# Pairing a nanobody with a strand and helix of ribosomal protein uS10

The surface this nanobody covers on small ribosomal subunit protein uS10 consists of an exposed β-strand edge, a neighbouring helix and the loop between them.

Target sequence: MEAFKDTGKAPVEQEVAIHRIRITLTSRNVKSLEKVCADLIRGAKEKNLKVKGPVRMPTKTLRITTRKTPCGEGSKTWDRFQMRIHKRLIDLHSPSEIVKQITSISIEPGVEVEVTIADA

Starting nanobody: QLQLVESGGGLVQPGGSLRLSCEASGFTISRYVMAWYRQAPGKQRELVAFIKSPRIRVYADSVKGRFTISRDNAKNTVYLQMNSLRPEDTAIYYCAKDSGGRSYGDFDYWGKGTPVTVSS

The predicted pose of the binder on its target:
Amino acid sequence: MEAFKDTGKAPVEQEVAIHRIRITLTSRNVKSLEKVCADLIRGAKEKNLKVKGPVRMPTKTLRITTRKTPCGEGSKTWDRFQMRIHKRLIDLHSPSEIVKQITSISIEPGVEVEVTIADA
Amino acid sequence: QLQLVESGGGLVQPGGSLRLSCEASGFTISRYVMAWYRQAPGKQRELVAFIKSPRIRVYADSVKGRFTISRDNAKNTVYLQMNSLRPEDTAIYYCAKDSGGRSYGDFDYWGKGTPVTVSS
């Protein structure tokens, strides 16, 4: 019997569904990226989850061409700057609710985390 | 009193785009995981996306690359940008707030939902 105010809350603990979960991490800072990956993998292993990765994906290189002098008059010269975006993948098999627990670790500034949960 | 009010749903052709909004009152969205769920007729409610922070976002595989969850803390509003819409995206879309502590994956407040229909 529903005894409390009807908030539309759904029960989630009837059966534990195991999903394929892919964590995509990107950053300009390799050191921070590796730290977050290590922390995520350690947390997953402490919960006895099957973990694959981190898989190093191709680094995206952005090249920016600017003038060497701010003025830009007369003799024109150019600078080239590079910015690298590093990417790692970690694959898990776990209940979807555990993603919040795993992502509760401290994420270094400049690291972006995107998680994909497979339905089937 | 806590409230979640969704808006932005409607009828759209395949390949089209919609942006759903969820305006929250009575609490600060940046302190909680916020989510979008959807329910098609005759189906169980399923996760679409949730956001823990601007750098930590989770998506169902079926919407990865097409939908983007975001938030505006100044407006206390969560968004779902839906691009490249397909007929199978037809559903009532619900905004939900995480409970914050009882157990992972518990969403204790839900909006009324905003219907989205994708058809020719």

All structures and binding effects here are computed, so however reasonable they look, none is a measurement. Numbering runs sequentially along each chain, without an antibody scheme, and residues belong to the binder unless marked as the target's.

Initially, Arg55, Arg57 and Tyr59 in CDR2, along with framework Asp61, form backbone hydrogen bonds with the target strand at Val113, Val115 and Ile117. In CDR3, Asp98 and Tyr104 meet the target helix around its Lys100.

## CDR2 and the face of the helix

The first candidate combines Arg55→Phe, Asp98→Tyr and Ser103→Leu, for a large predicted loss. Arg55 lay against target Glu112, Asp98 formed a salt bridge with target Lys100, and Ser103 had no lasting contact. The model can no longer place the binder reliably, perhaps partly because tyrosine cannot replace that charge pairing.

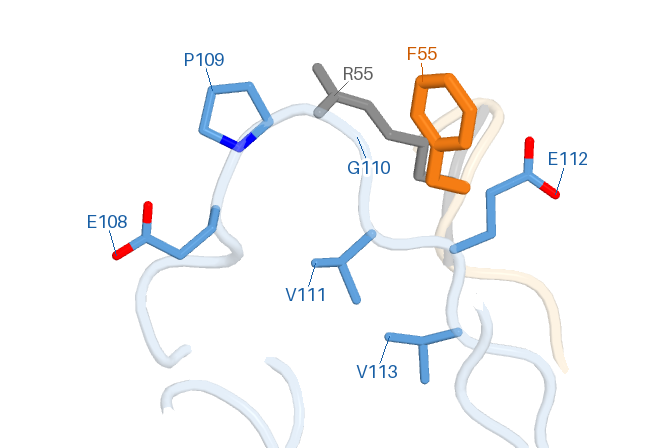
Arg55→Phe overlaid on the earlier pose near target Pro109 and Glu112, with the old side chain gray, the new one orange and target residues blue. These views use one predicted model apiece and draw its polar contacts as dashes; some don't hold up in repeat predictions, and the text doesn't count them.

With Lys52→Gln and Ile56→Val, the nanobody comes out ahead in the prediction, and this becomes the working design. Lys52 hydrogen-bonded to the backbone of target Thr103; glutamine both bonds to that residue and rests against it. Val56 still touches target Thr103 but trades target Ile107 for Val113. A neutral amide and a smaller hydrophobe may fit this partly nonpolar patch better, though their contributions cannot be separated.

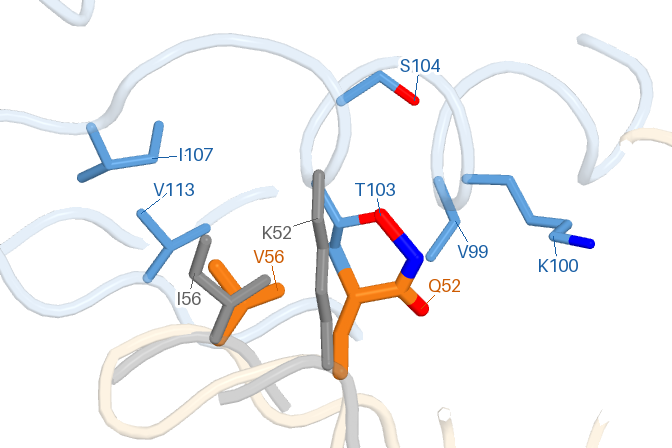
Lys52→Gln and Ile56→Val beside target Thr103, Ile107 and Val113.

Gln52→Lys, Asp98→Gly and Tyr104→Ile make a much poorer predicted binder. The replaced side chains all met the target helix, at Thr103, Lys100 and Glu97 respectively. No dependable pose emerges, plausibly because so much helix contact changes at once.

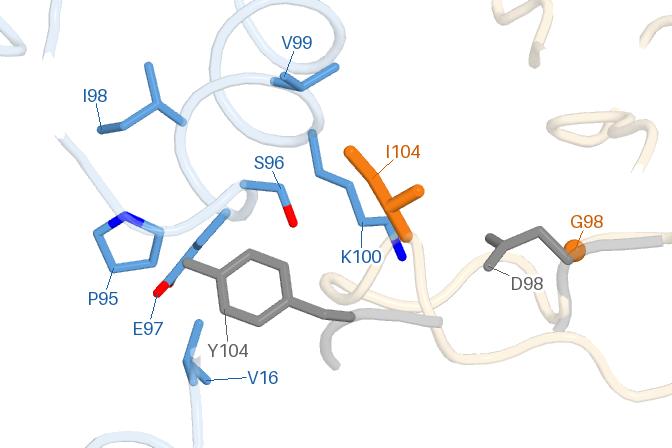
Tyr104→Ile and Asp98→Gly on the earlier pose, near target Glu97 and Lys100.

A candidate carrying Arg55→Leu, Val58→Ile and Tyr59→Val is far less likely to bind, by the model. Arg55 reached the target loop, Val58 covered target Val115 and Ile117, and Tyr59 lay along target Glu114. The new binding arrangement is uncertain, so contacts cannot single out a cause.

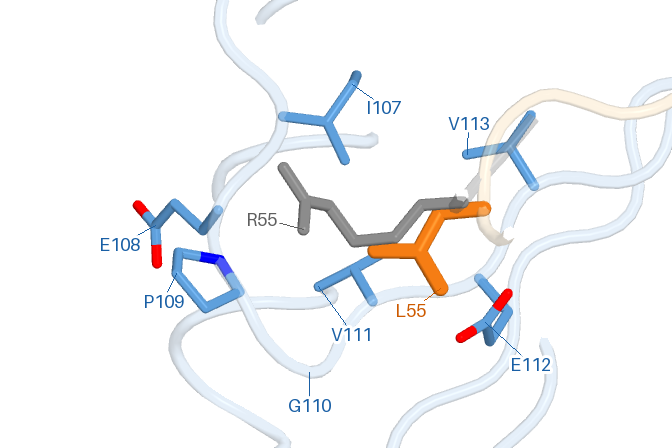
Arg55→Leu on the earlier pose, near target Ile107, Pro109 and Glu112.

Ile29→Ser, Val58→Ile and Tyr104→Phe bring a predicted gain, and all three enter the working design. Where Tyr104 touched target Glu97, phenylalanine settles against target Ser96, Lys100 and Ile117. Losing the hydroxyl may let the ring occupy a less polar spot between helix and strand. Ile58 keeps valine's partners, and position 29 in CDR1 makes no stable contact either way. Gln52 also picks up target Ser104, and Arg55 leans on target Ile107. No single mutation can claim the gain.

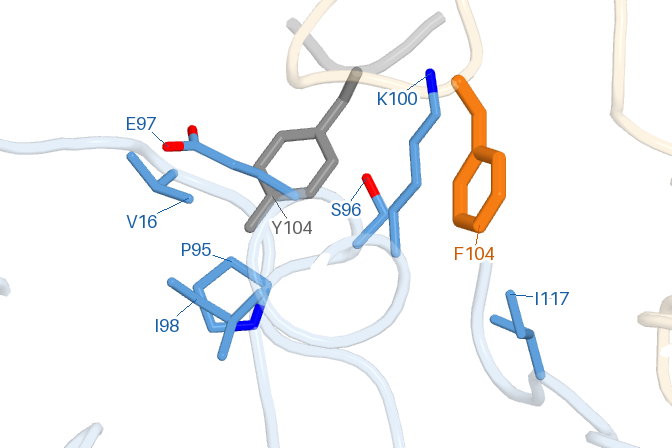
Tyr104→Phe among target Ser96, Glu97, Lys100 and Ile117.

## CDR3 and the strand pairing

Combining Arg57→Lys, Arg102→Ala and Phe104→Ile puts the candidate far behind in the prediction. Lys57 preserves the backbone pairing but lacks arginine's salt bridge to target Glu112, so equal charge does not ensure equal contacts. Ala102 gives up a bridge to target Glu97 and only grazes the helix. Ile104 retains target Lys100 but loses target Ser96 and Ile117.

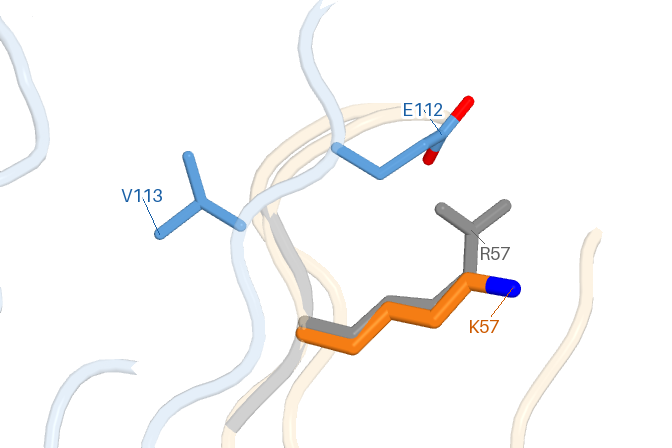
Arg57→Lys beside target Glu112 and Val113.

Arg57→Ile, Tyr59→Glu and Asp98→Trp produce a large predicted loss. The side chains bridging to target Glu112 and Lys100 are gone, and the binder has no convincing placement. Glu59 would also sit beside target Glu114, where like charges could repel.

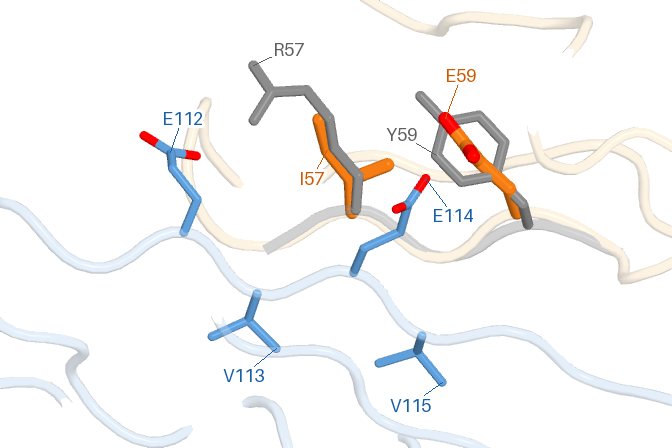
Tyr59→Glu and Arg57→Ile on the earlier pose, along target Glu112 to Val115.

The pair Gly100→Tyr and Phe104→Met gives a far poorer predicted binder. Gly100 only brushed target Lys100, and tyrosine finds no steady partner. Methionine reaches target Ser96 and Ile117 but misses target Lys100. Gly101 also loses its backbone hydrogen bond to that lysine, and Arg102 its salt bridge, suggesting that CDR3 shifts.

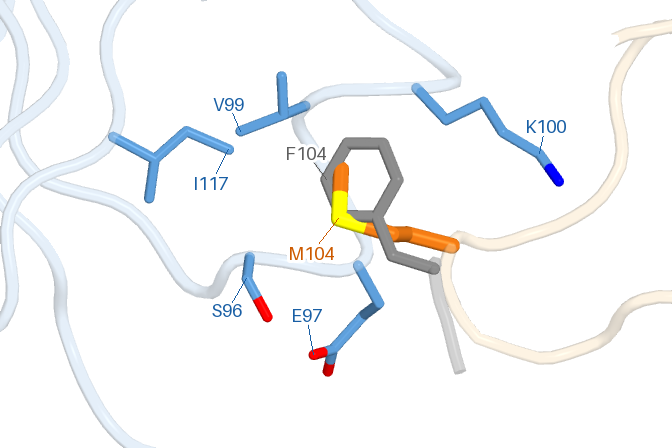
Phe104→Met near target Ser96, Lys100 and Ile117.

After Ile58→Val and Arg102→His, the nanobody is much less likely to bind, by the model. Valine still covers target Val115 and Ile117 and adds target Val99. Histidine makes no lasting contact where arginine paired with target Glu97, and Phe104 comes away from target Lys100. A looser hold on the helix may contribute.

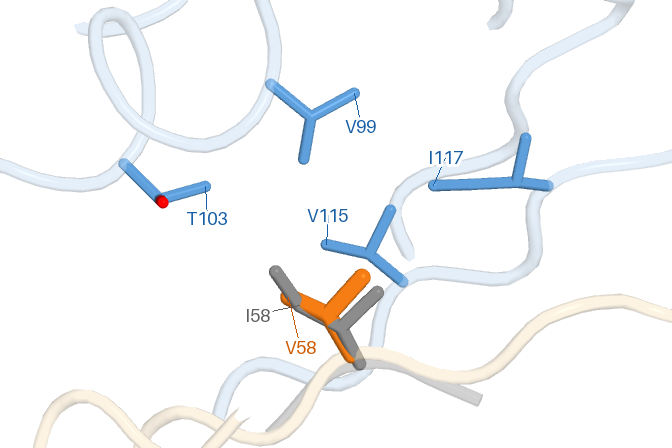
Ile58→Val facing target Val99, Val115 and Ile117.

Gly101→Ser with Arg102→Gly leaves the prediction about level, and the working design stays as it is. Ser101 keeps the backbone hydrogen bond to target Lys100. Gly102 loses the bridge to target Glu97 but bonds to that same lysine through its backbone. The bridge therefore looks dispensable here, possibly because flexible glycine allows a substitute contact.

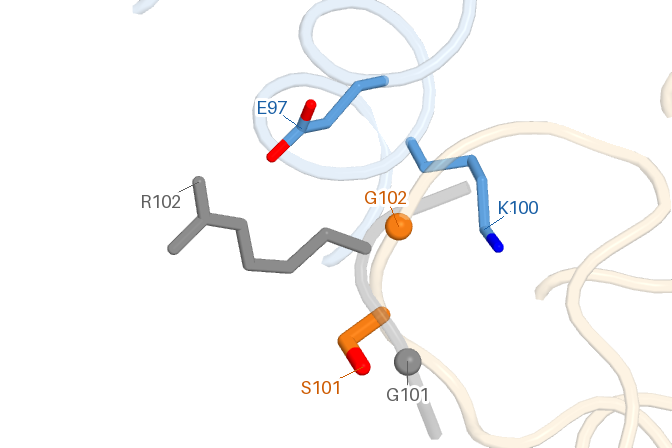
Arg102→Gly and Gly101→Ser near target Glu97 and Lys100, with the old binder overlaid on the new pose.

## CDR2 along the target loop and strand

The candidate with Arg55→Met, Arg57→Phe and Tyr59→Phe falls far behind in the prediction. All three original residues paired with the target strand through their backbones, and no reliable pose remains. Nonpolar replacements probably suit the acidic face formed by target Glu112 and Glu114 less well.

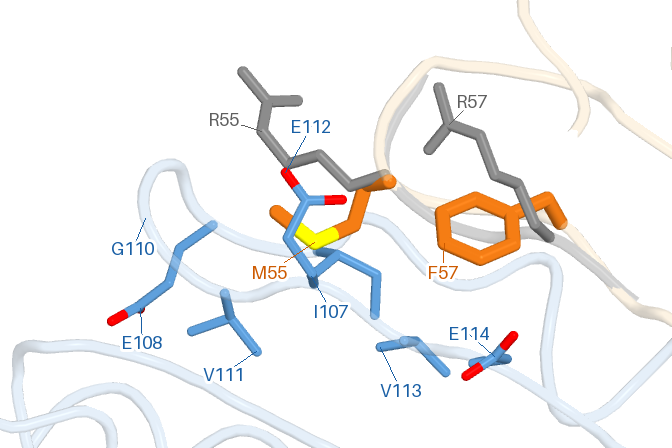
Arg55→Met and Arg57→Phe on the earlier pose, near target Ile107, Glu112 and Glu114.

Gln52→Lys, Pro54→Glu and Ile58→Val add up to a large predicted loss. Lys52 bonds to the backbone of target Thr103, replacing glutamine's bond to the target Lys100 backbone and its packing on the helix. Glu54, like proline, only skims target Glu112, and Val58 keeps the same partners. Arg55 exchanges contact with target Pro109 for a bond to the target Glu108 backbone, while Arg102 loses its bridge. These mixed changes do not readily explain the size of the loss.

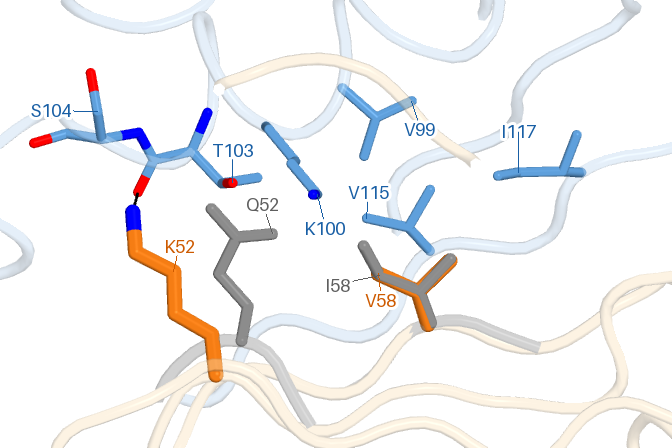
Ile58→Val and Gln52→Lys near target Thr103, Val115 and Ile117, with the old binder overlaid on the new pose.

Together, Phe50→Glu, Arg55→Leu and Tyr59→Met make a poorer predicted binder. Glu50 forms a salt bridge with target Lys100, which phenylalanine hardly reached, but Asp98 and Gln52 lose their bonds to that residue. The new acid may simply compete with Asp98. Leu55 moves from target Ile107 and Pro109 to Glu112, while Met59 preserves tyrosine's contacts.

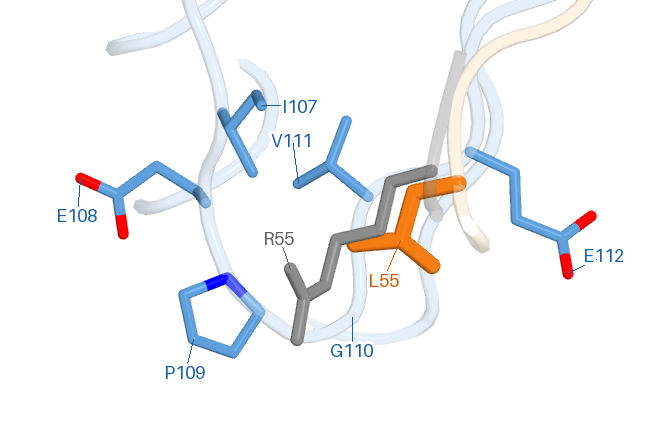
Arg55→Leu beside target Ile107, Pro109 and Glu112.

With Arg55→Lys and Tyr59→Met, binding is far less likely, by the model. Arg55 rested on the target loop and Tyr59 on target Glu114, but their replacements cannot be placed with confidence. Lysine keeps the charge without arginine's flat guanidinium group, so shape may matter, although the methionine could also contribute.

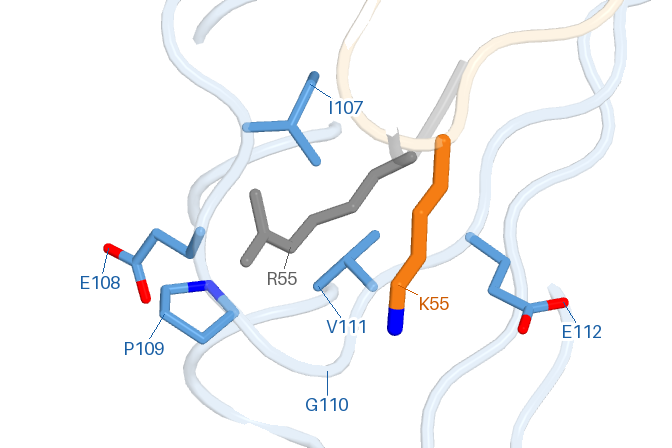
Arg55→Lys near target residues Ile107 to Glu112.

## Between helix and strand

Tyr59→Val, Gly100→Trp and Phe104→Ser leave the candidate far behind in the prediction. They remove the rings lying on target Glu114 and between helix and strand, and add bulk near target Lys100. No clear pose results; lost packing and a more constrained CDR3 are both plausible causes.

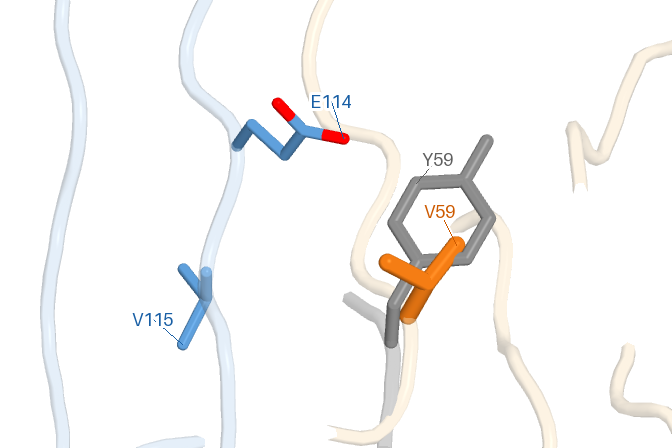
Tyr59→Val on the earlier pose, beside target Glu114 and Val115.

For Val56→Trp, Gly101→Asp and Phe104→Ser, the result is a large predicted loss. Valine fitted against target Ile107 and Val113, where tryptophan may be too big. Asp101 could disturb the backbone bond to target Lys100, and serine offers little of phenylalanine's nonpolar surface. Without a trustworthy pose, these remain inferences.

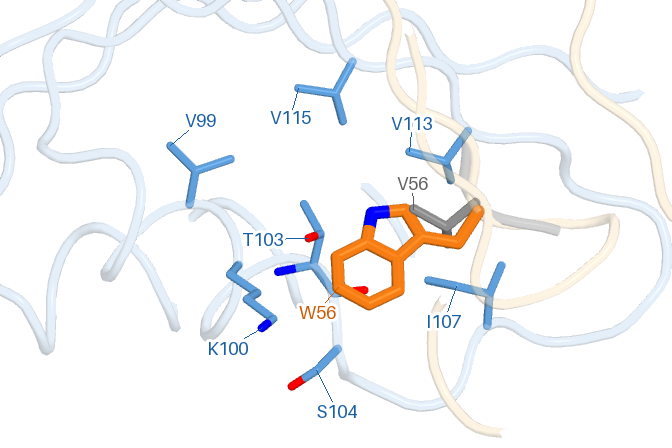
Val56→Trp on the earlier pose, among target Thr103, Ile107 and Val113.

Gln52→Lys and Val56→Ile yield a much poorer predicted binder. Glutamine lay on target Thr103 and Ser104, and valine on target Ile107 and Val113. Restoring the starting residues leaves no settled pose, which supports the Gln52 and Val56 pair without showing which matters more.

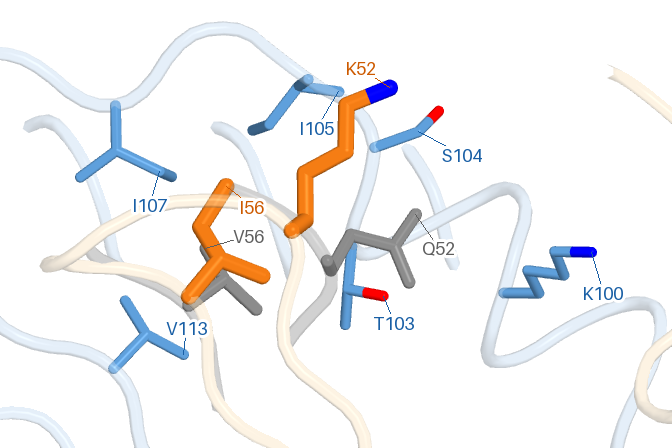
Val56→Ile and Gln52→Lys on the earlier pose, near target Thr103, Ser104 and Ile107.

## What this surface wants from a binder

The best design overall carries Ile29→Ser, Lys52→Gln, Ile56→Val, Val58→Ile and Tyr104→Phe. It is a far better predicted binder than the starting nanobody, with moderate confidence in its modelled interface.

Final nanobody: QLQLVESGGGLVQPGGSLRLSCEASGFTSSRYVMAWYRQAPGKQRELVAFIQSPRVRIYADSVKGRFTISRDNAKNTVYLQMNSLRPEDTAIYYCAKDSGGRSFGDFDYWGKGTPVTVSS

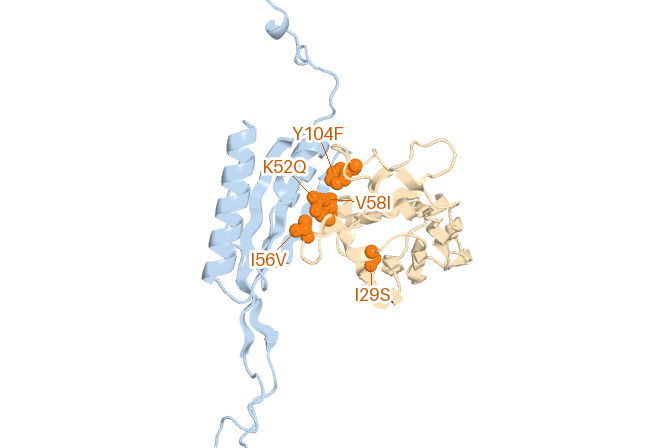
The whole final complex, with the target pale blue, the binder pale orange and side chains that differ from the start as orange spheres.

The predictions favor backbone pairing along the target strand through Arg55, Arg57, Tyr59 and Asp61. Their side chains complement that surface: Arg55 lies on the target loop, Arg57 pairs with target Glu112, and Tyr59 covers target Glu114. Between strand and helix, the favored combination is nonpolar, with compact Val56, branched Ile58 and aromatic Phe104. On the helix, it is neutral, polar Gln52, with acidic Asp98 and the CDR3 backbone engaging target Lys100. Positions 101 and 102 tolerate serine and glycine together.

The predictions disfavor candidates that replace Arg55, Arg57, Tyr59 or Asp98, remove the ring at 104, return lysine to 52, or put large aromatics at 56 or 100. Each of these mutations comes with others, so the warnings apply most firmly to the combinations tried.